User: What is the target?

Advisor: It is a DUF2599 domain-containing protein from Catenibacterium, possibly just one domain of it. All structures and outcomes here are computed, and none is measured experimentally.

User: The target sequence is MDMLKASIKTYTYNEYFKSVKWITRKGVVSLSITPTSKLYGRTYNNANVLAVHAATAWSLLYKKHKSSSKWKNTASLEAQFNCHVIFAGPNKTPWNIEPHRTETNWAIVVKNFCNP
The starting nanobody is QVQLQESGGGLVQAGGSLRLSCAASGNTLRILATGWYRQAPGKERELVASIILNTYTNYADSVKGRFTISRDNAKNTVYLQMNSLKPEDTAVYYCAARTNYSSPGKIFNPSGYDYWGQGTQVTVSS

Backbone model:
Amino acid sequence: MDMLKASIKTYTYNEYFKSVKWITRKGVVSLSITPTSKLYGRTYNNANVLAVHAATAWSLLYKKHKSSSKWKNTASLEAQFNCHVIFAGPNKTPWNIEPHRTETNWAIVVKNFCNP
Amino acid sequence: QVQLQESGGGLVQAGGSLRLSCAASGNTLRILATGWYRQAPGKERELVASIILNTYTNYADSVKGRFTISRDNAKNTVYLQMNSLKPEDTAVYYCAARTNYSSPGKIFNPSGYDYWGQGTQVTVSS
């Protein structure tokens, strides 16, 4: 374990996520995420600390929702999630991640505003 | 404010190696991404490699497998290890840093980077 990671307080599912629910808009299934401020990129003003929170929150989200029949393309969902954590913040909530998307290259996900 | 200083450029024979350093000072904890760009005479500045959130790396196709970007957080320094150098790699190499978290579409374009170093010359002789 990275010593920096060991010293960073992480939070529980409900401390990172205000609401997480499956929605359908115009036939497209999304996992619609309303984060708390504990997941905004600007909250920490430190990229290493943000990375720890993003990874922890993703693990909690994955664990809770992976059993859904709507859950597909995990690597793409992770890329979409991390893109929202970094760039979307409170100004673009809820964050919608979409199982039908297959792109896993994070650079391409970012170029497409987190929804390739 | 962030200041960037490149070092490690020079003359090397084809097949050789160089390591470039980009030392950052000022408000360095706010840096979201650091990138290496290069510009050969008569050409546009192009992305070589970038590291984002100290985790996600990206490489131009022309350098993939030969160049490695890394970061030493304790020294606030980003490195570009350049192996198997070719004459086509000859250029001025610029370090750039981005502190803006709100415009993802430009993170790989020079216009998406707020701070730039002065550049370091790399010359690869055949």
Where is the site?

Advisor: It is a mostly helical surface, including target residues G41 to A54, E78 to F87 and N105 to F113. The starting nanobody, our initial baseline, has no reliable pose, so its contacts are unknown. Numbering runs sequentially along each chain, without an antibody scheme.

User: The first step is L53F, in the binder's CDR2. What happens?

Advisor: Predicted affinity is essentially unchanged, so the baseline stays. The phenylalanine lies against target L50, A51, A54 and I86, a nonpolar patch, but brings no clear gain.

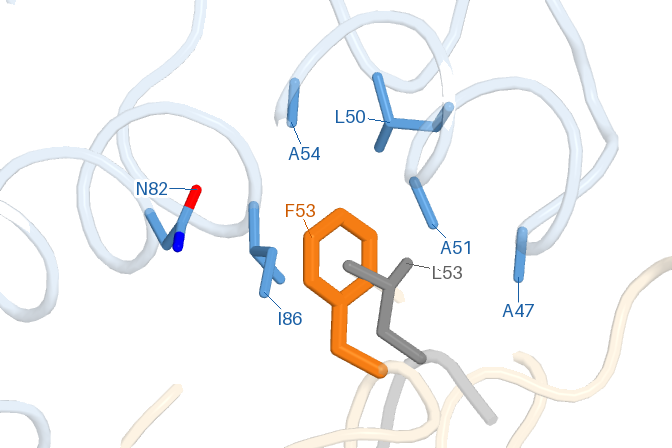
L53F near target L50, A51, A54 and I86, with the old side chain gray, the new one orange and the target's residues blue. In every panel, a dashed line is a polar contact in that particular model; the text follows the consensus of the predictions, so the two can differ.

User: What about N109E with Y113W, both in CDR3?

Advisor: The pair performs about like the baseline in silico and is not kept. Neither new residue touches the target consistently, which may explain the indifference.

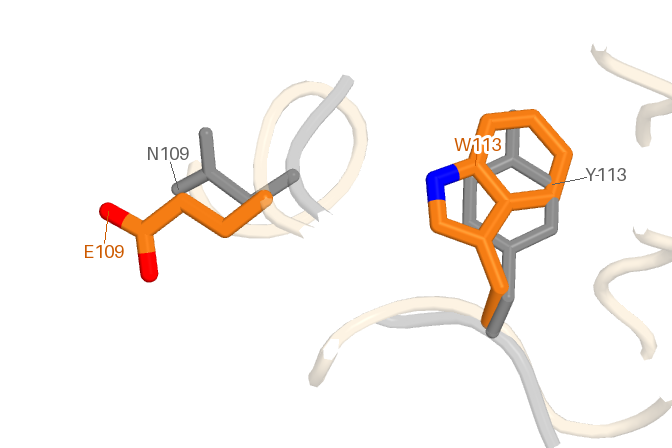
N109E and Y113W, with no target residue close enough to draw.

User: And R30P, Y56R and Y101N, one in each CDR?

Advisor: Predicted affinity decreases. The variant has no reliable pose either, so contacts cannot tell us why.

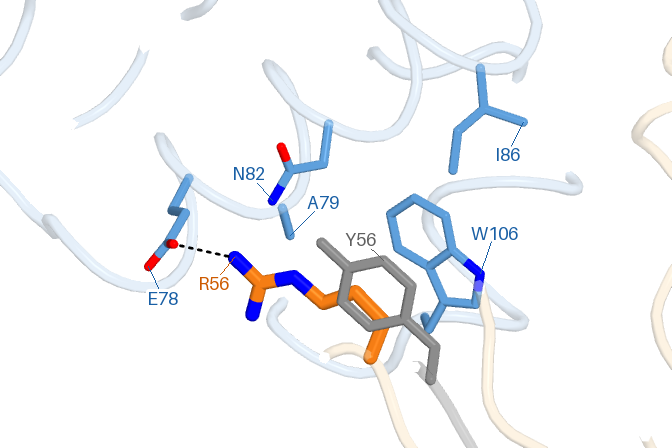
Y56R near target E78, A79, N82, I86 and W106.

User: Next comes L53I in CDR2 with G105R in CDR3.

Advisor: The modelled interaction gets stronger, and this becomes the baseline. A pose emerges, with binder I53 against target A47, A51 and I86, and binder R105 against target F113. Branched isoleucine plausibly fits the small alanines, while arginine can lie along an aromatic ring. Neither earns the credit alone.

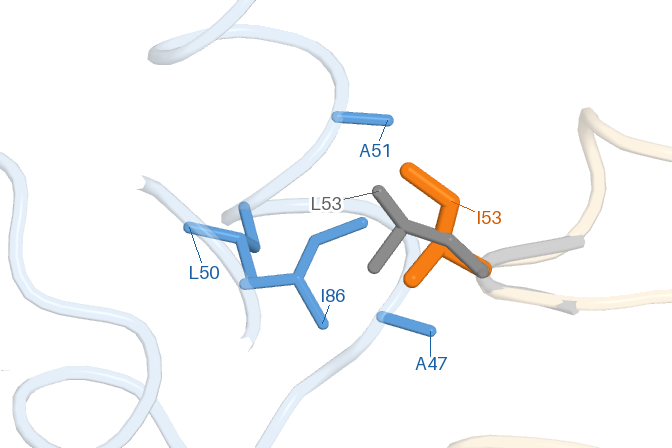
L53I near target A47, L50, A51 and I86.

User: Now I53L, S103T and F108W? Binder I53 holds that nonpolar patch, S103 grazes target F87, and F108 rests on target A107, V110 and K111.

Advisor: This variant underperforms in silico and loses its defined pose. R105 is still present, so it does not guarantee docking. Leucine's shape or tryptophan's bulk might fit poorly.

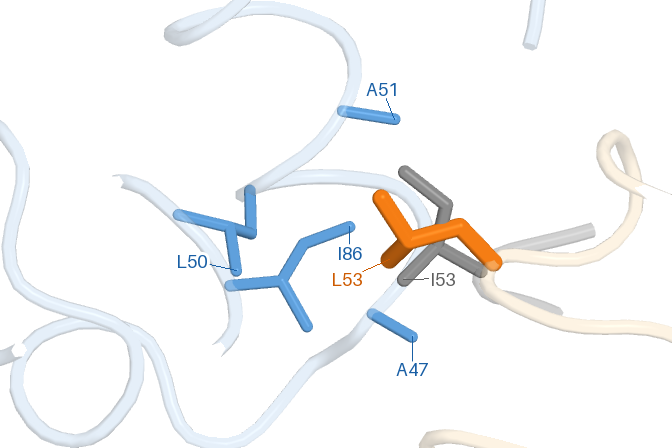
I53L near target A47, L50, A51 and I86.

User: What of T99E, S103D and R105S? In the binder, T99 has no lasting contact, S103 skims target F87, and R105 leans on target F113.

Advisor: The combination is expected to reduce affinity, and the pose becomes uncertain. Serine may be too short to reach F113, and aspartate may be unwelcome beside F87.

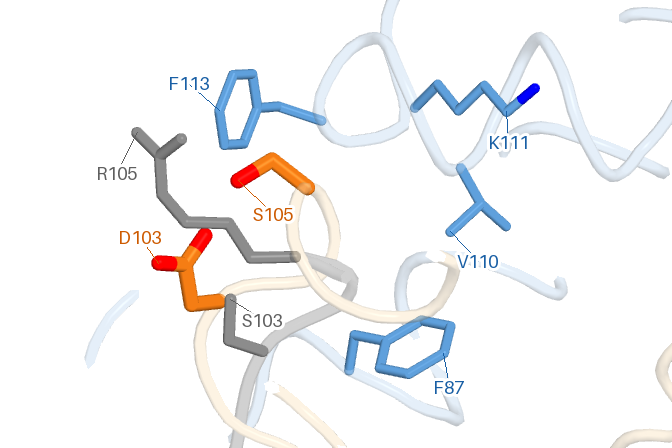
R105S and S103D near target F87, V110, K111 and F113.

User: Consider Y101V, S102H and R105M. Binder Y101 contacts target G41, N45 and L50, S102 brushes R42 and F87, and R105 meets F113.

Advisor: Predicted affinity decreases sharply, and no dependable pose remains. Removing both the tyrosine ring and the arginine probably costs support across CDR3, though histidine could contribute.

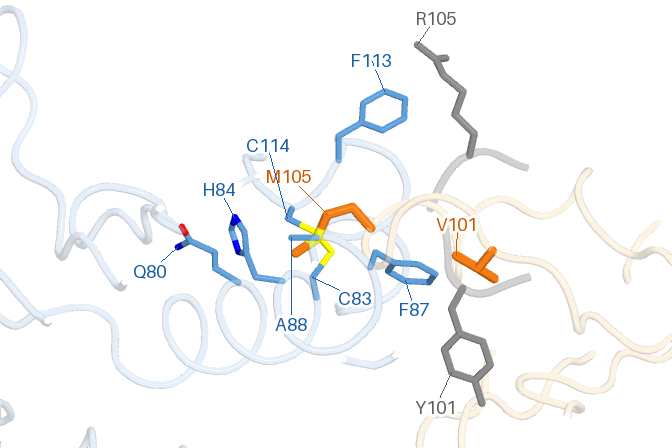
Y101V and R105M laid onto the earlier design's pose, near target H84, F87 and F113.

User: How about R30K, I31M and R105S? In CDR1, R30 lightly touches target N45 and I31 grazes A47, while R105 has its F113 contact.

Advisor: The result is a poorer predicted binder with no settled pose. Losing R105 is a recurring suspect, but the CDR1 substitutions cloud the picture.

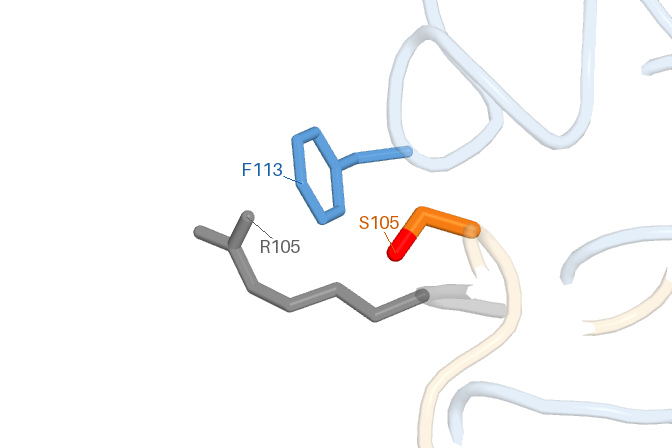
R105S beside target F113.

User: And L29N alone? That CDR1 leucine only skims target N45, N46 and A47.

Advisor: The modelled interaction holds about steady, and the baseline stands. The asparagine rests on target N46 and forms a backbone-to-backbone hydrogen bond with A47, a bond that needs no particular side chain.

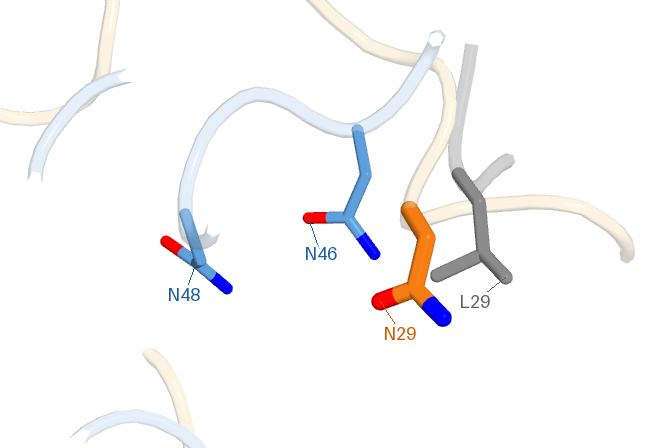
L29N near target N46 and N48.

User: What do N54D and R105G do? Binder N54 hydrogen-bonds to target N48, and R105 lies on F113.

Advisor: They are expected to reduce affinity, and the pose is no longer clear. Glycine leaves no side chain for F113, while aspartate lacks asparagine's hydrogen-bond donor. Either could matter.

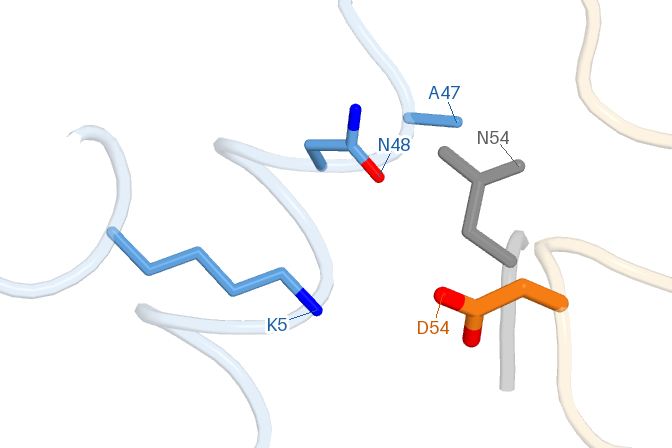
N54D near target K5, A47 and N48.

User: Next are L29V, S102R and S103V. The old residues make only glancing contacts: L29 with target N45 to A47, S102 with R42 and F87, and S103 with F87.

Advisor: Predicted affinity hardly moves, so none is kept. Binder V29 grazes the same residues, V103 has no consistent partner, and R102 brings a like charge near target R42. These positions seem fairly tolerant.

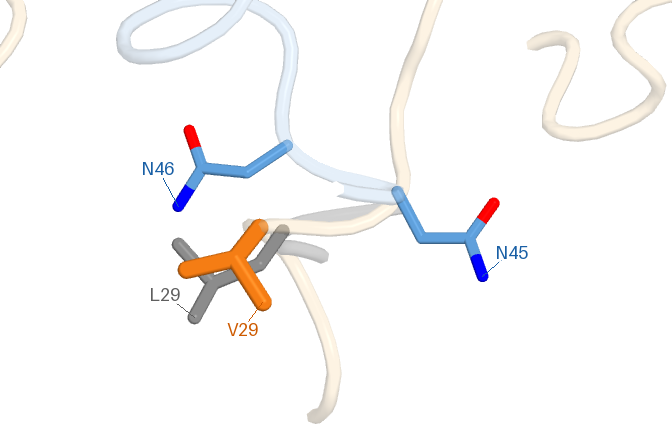
L29V near target N45 and N46.

User: What about T55K in CDR2, where the threonine just brushes target A51?

Advisor: It matches the baseline in silico, roughly, and is not adopted. The lysine finds no stable partner, though binder I53 gains contact with target L50.

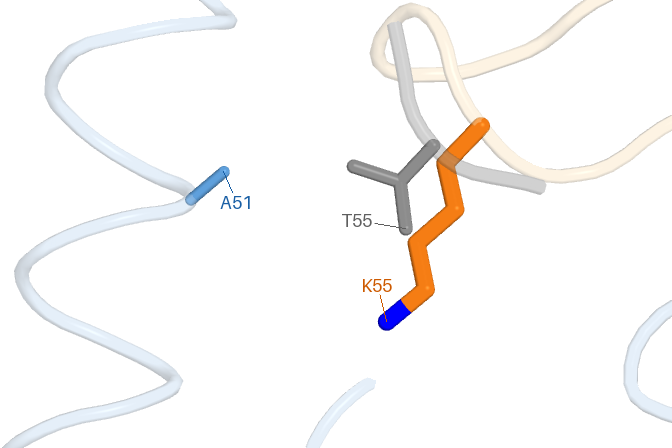
T55K near target A51.

User: Suppose T55K comes with N54V and Y113M. Binder T55 brushes target A51, N54 bonds to N48, and Y113 has no regular contact.

Advisor: Together they yield a better predicted binder, the new baseline. Binder V54 touches target M1, K55 grazes E78 and N82, and M113 stays unengaged. Binder L29 gains the backbone bond to A47, and I53 reaches L50. The N48 bond appears dispensable. Since T55K alone is neutral, valine may be helping, but it is not isolated.

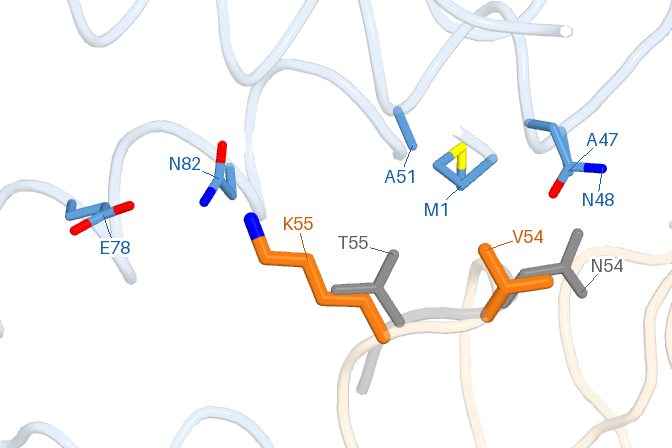
N54V and T55K near target M1, A51, E78 and N82.

User: Then V54I, Y101D and S103R? Binder V54 touches target M1, Y101 lies against G41 and L50, and S103 skims F87.

Advisor: The modelled interaction gets weaker. Binder I54 reaches target A51, N82 and I86, but D101 merely grazes F87 and R103 holds nothing consistently. Binder L32 also loses F87, and I53 loses L50 and I86. Trading an aromatic ring for a short acid is a plausible cause.

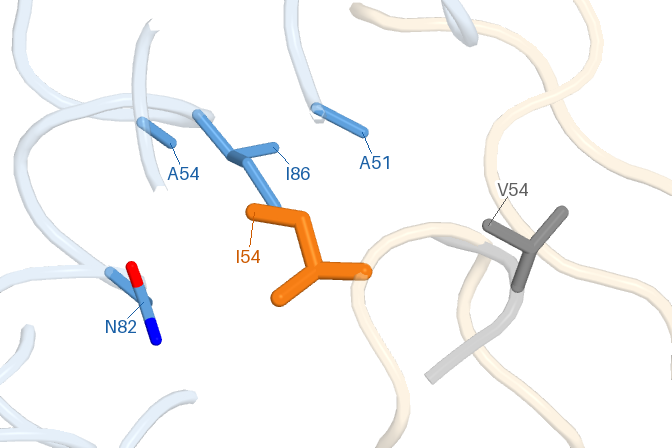
V54I, with the old binder laid onto the new pose, near target A51, A54, N82 and I86.

User: What does I52V do? This CDR2 isoleucine sits against target W106.

Advisor: Predicted affinity increases, and the substitution joins the baseline. Valine keeps the W106 contact. Binder V54 gains target A51 and I86, while I53 gives up L50 and I86, and binder F108 gains W106 and leaves K111. Trimming one carbon probably lets the loops settle differently around the tryptophan.

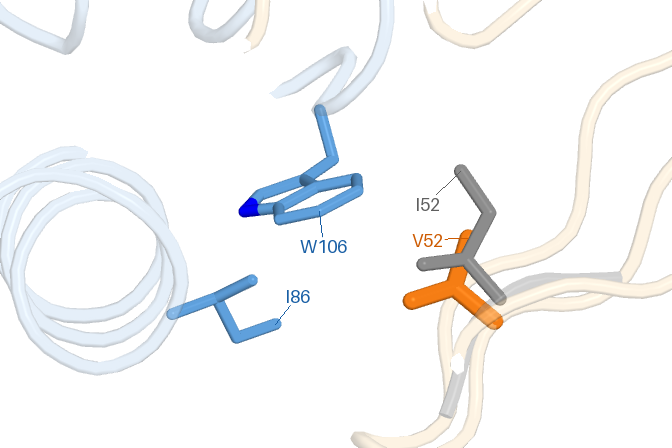
I52V near target I86 and W106.

User: And L29N with F108Y? Binder L29 touches target N46 and bonds to the A47 backbone, and F108 contacts W106 and A107.

Advisor: The pair underperforms in silico. Binder N29 keeps those contacts and adds a hydrogen bond to N46, but Y108 retains only A107. Binder V54 loses A51 and I86 as I53 regains L50 and I86. L29N is neutral on an earlier baseline, so the tyrosine hydroxyl is the likelier cause, perhaps disturbing the fit at W106.

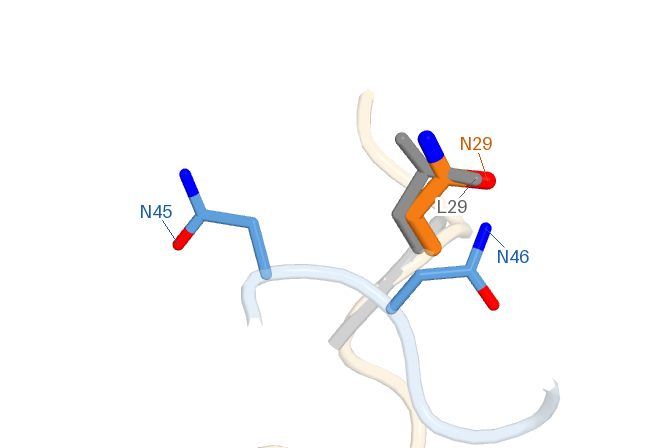
L29N near target N45 and N46.

User: Which design is best overall?

Advisor: The one carrying I52V, L53I, N54V, T55K, G105R and Y113M. It is a far better predicted binder than the start, with a moderately confident interface.

Its sequence is QVQLQESGGGLVQAGGSLRLSCAASGNTLRILATGWYRQAPGKERELVASIVIVKYTNYADSVKGRFTISRDNAKNTVYLQMNSLKPEDTAVYYCAARTNYSSPRKIFNPSGMDYWGQGTQVTVSS

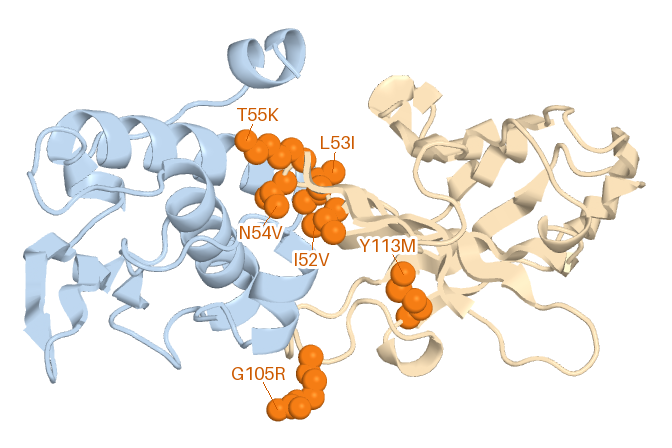
The final complex, with the target pale blue, the binder pale orange and side chains that differ from the start as orange spheres.

User: So what does this target want from a binder?

Advisor: The predictions favor compact, branched nonpolar side chains in CDR2: V52 against target W106, I53 against A47 and A51, and V54 against A51, N82 and I86. Alongside, binder K55 forms a salt bridge with target E78, and Y56 lies on A79 and W106 while hydrogen-bonding to N82.

In CDR3, they favor aromatic Y101 against target G41 and I86, nonpolar P104, I107 and F108 across F87, W106, A107, V110 and F113, and arginine at 105 on F113. CDR1 adds hydrogen bonds to the target backbone, from L29 to A47 and from R30 to G41 and Y44.

They argue against replacing binder R105 or Y101, and against enlarging F108, although that evidence comes entirely from combined substitutions. An added hydrogen bond alone is no reason to expect higher affinity.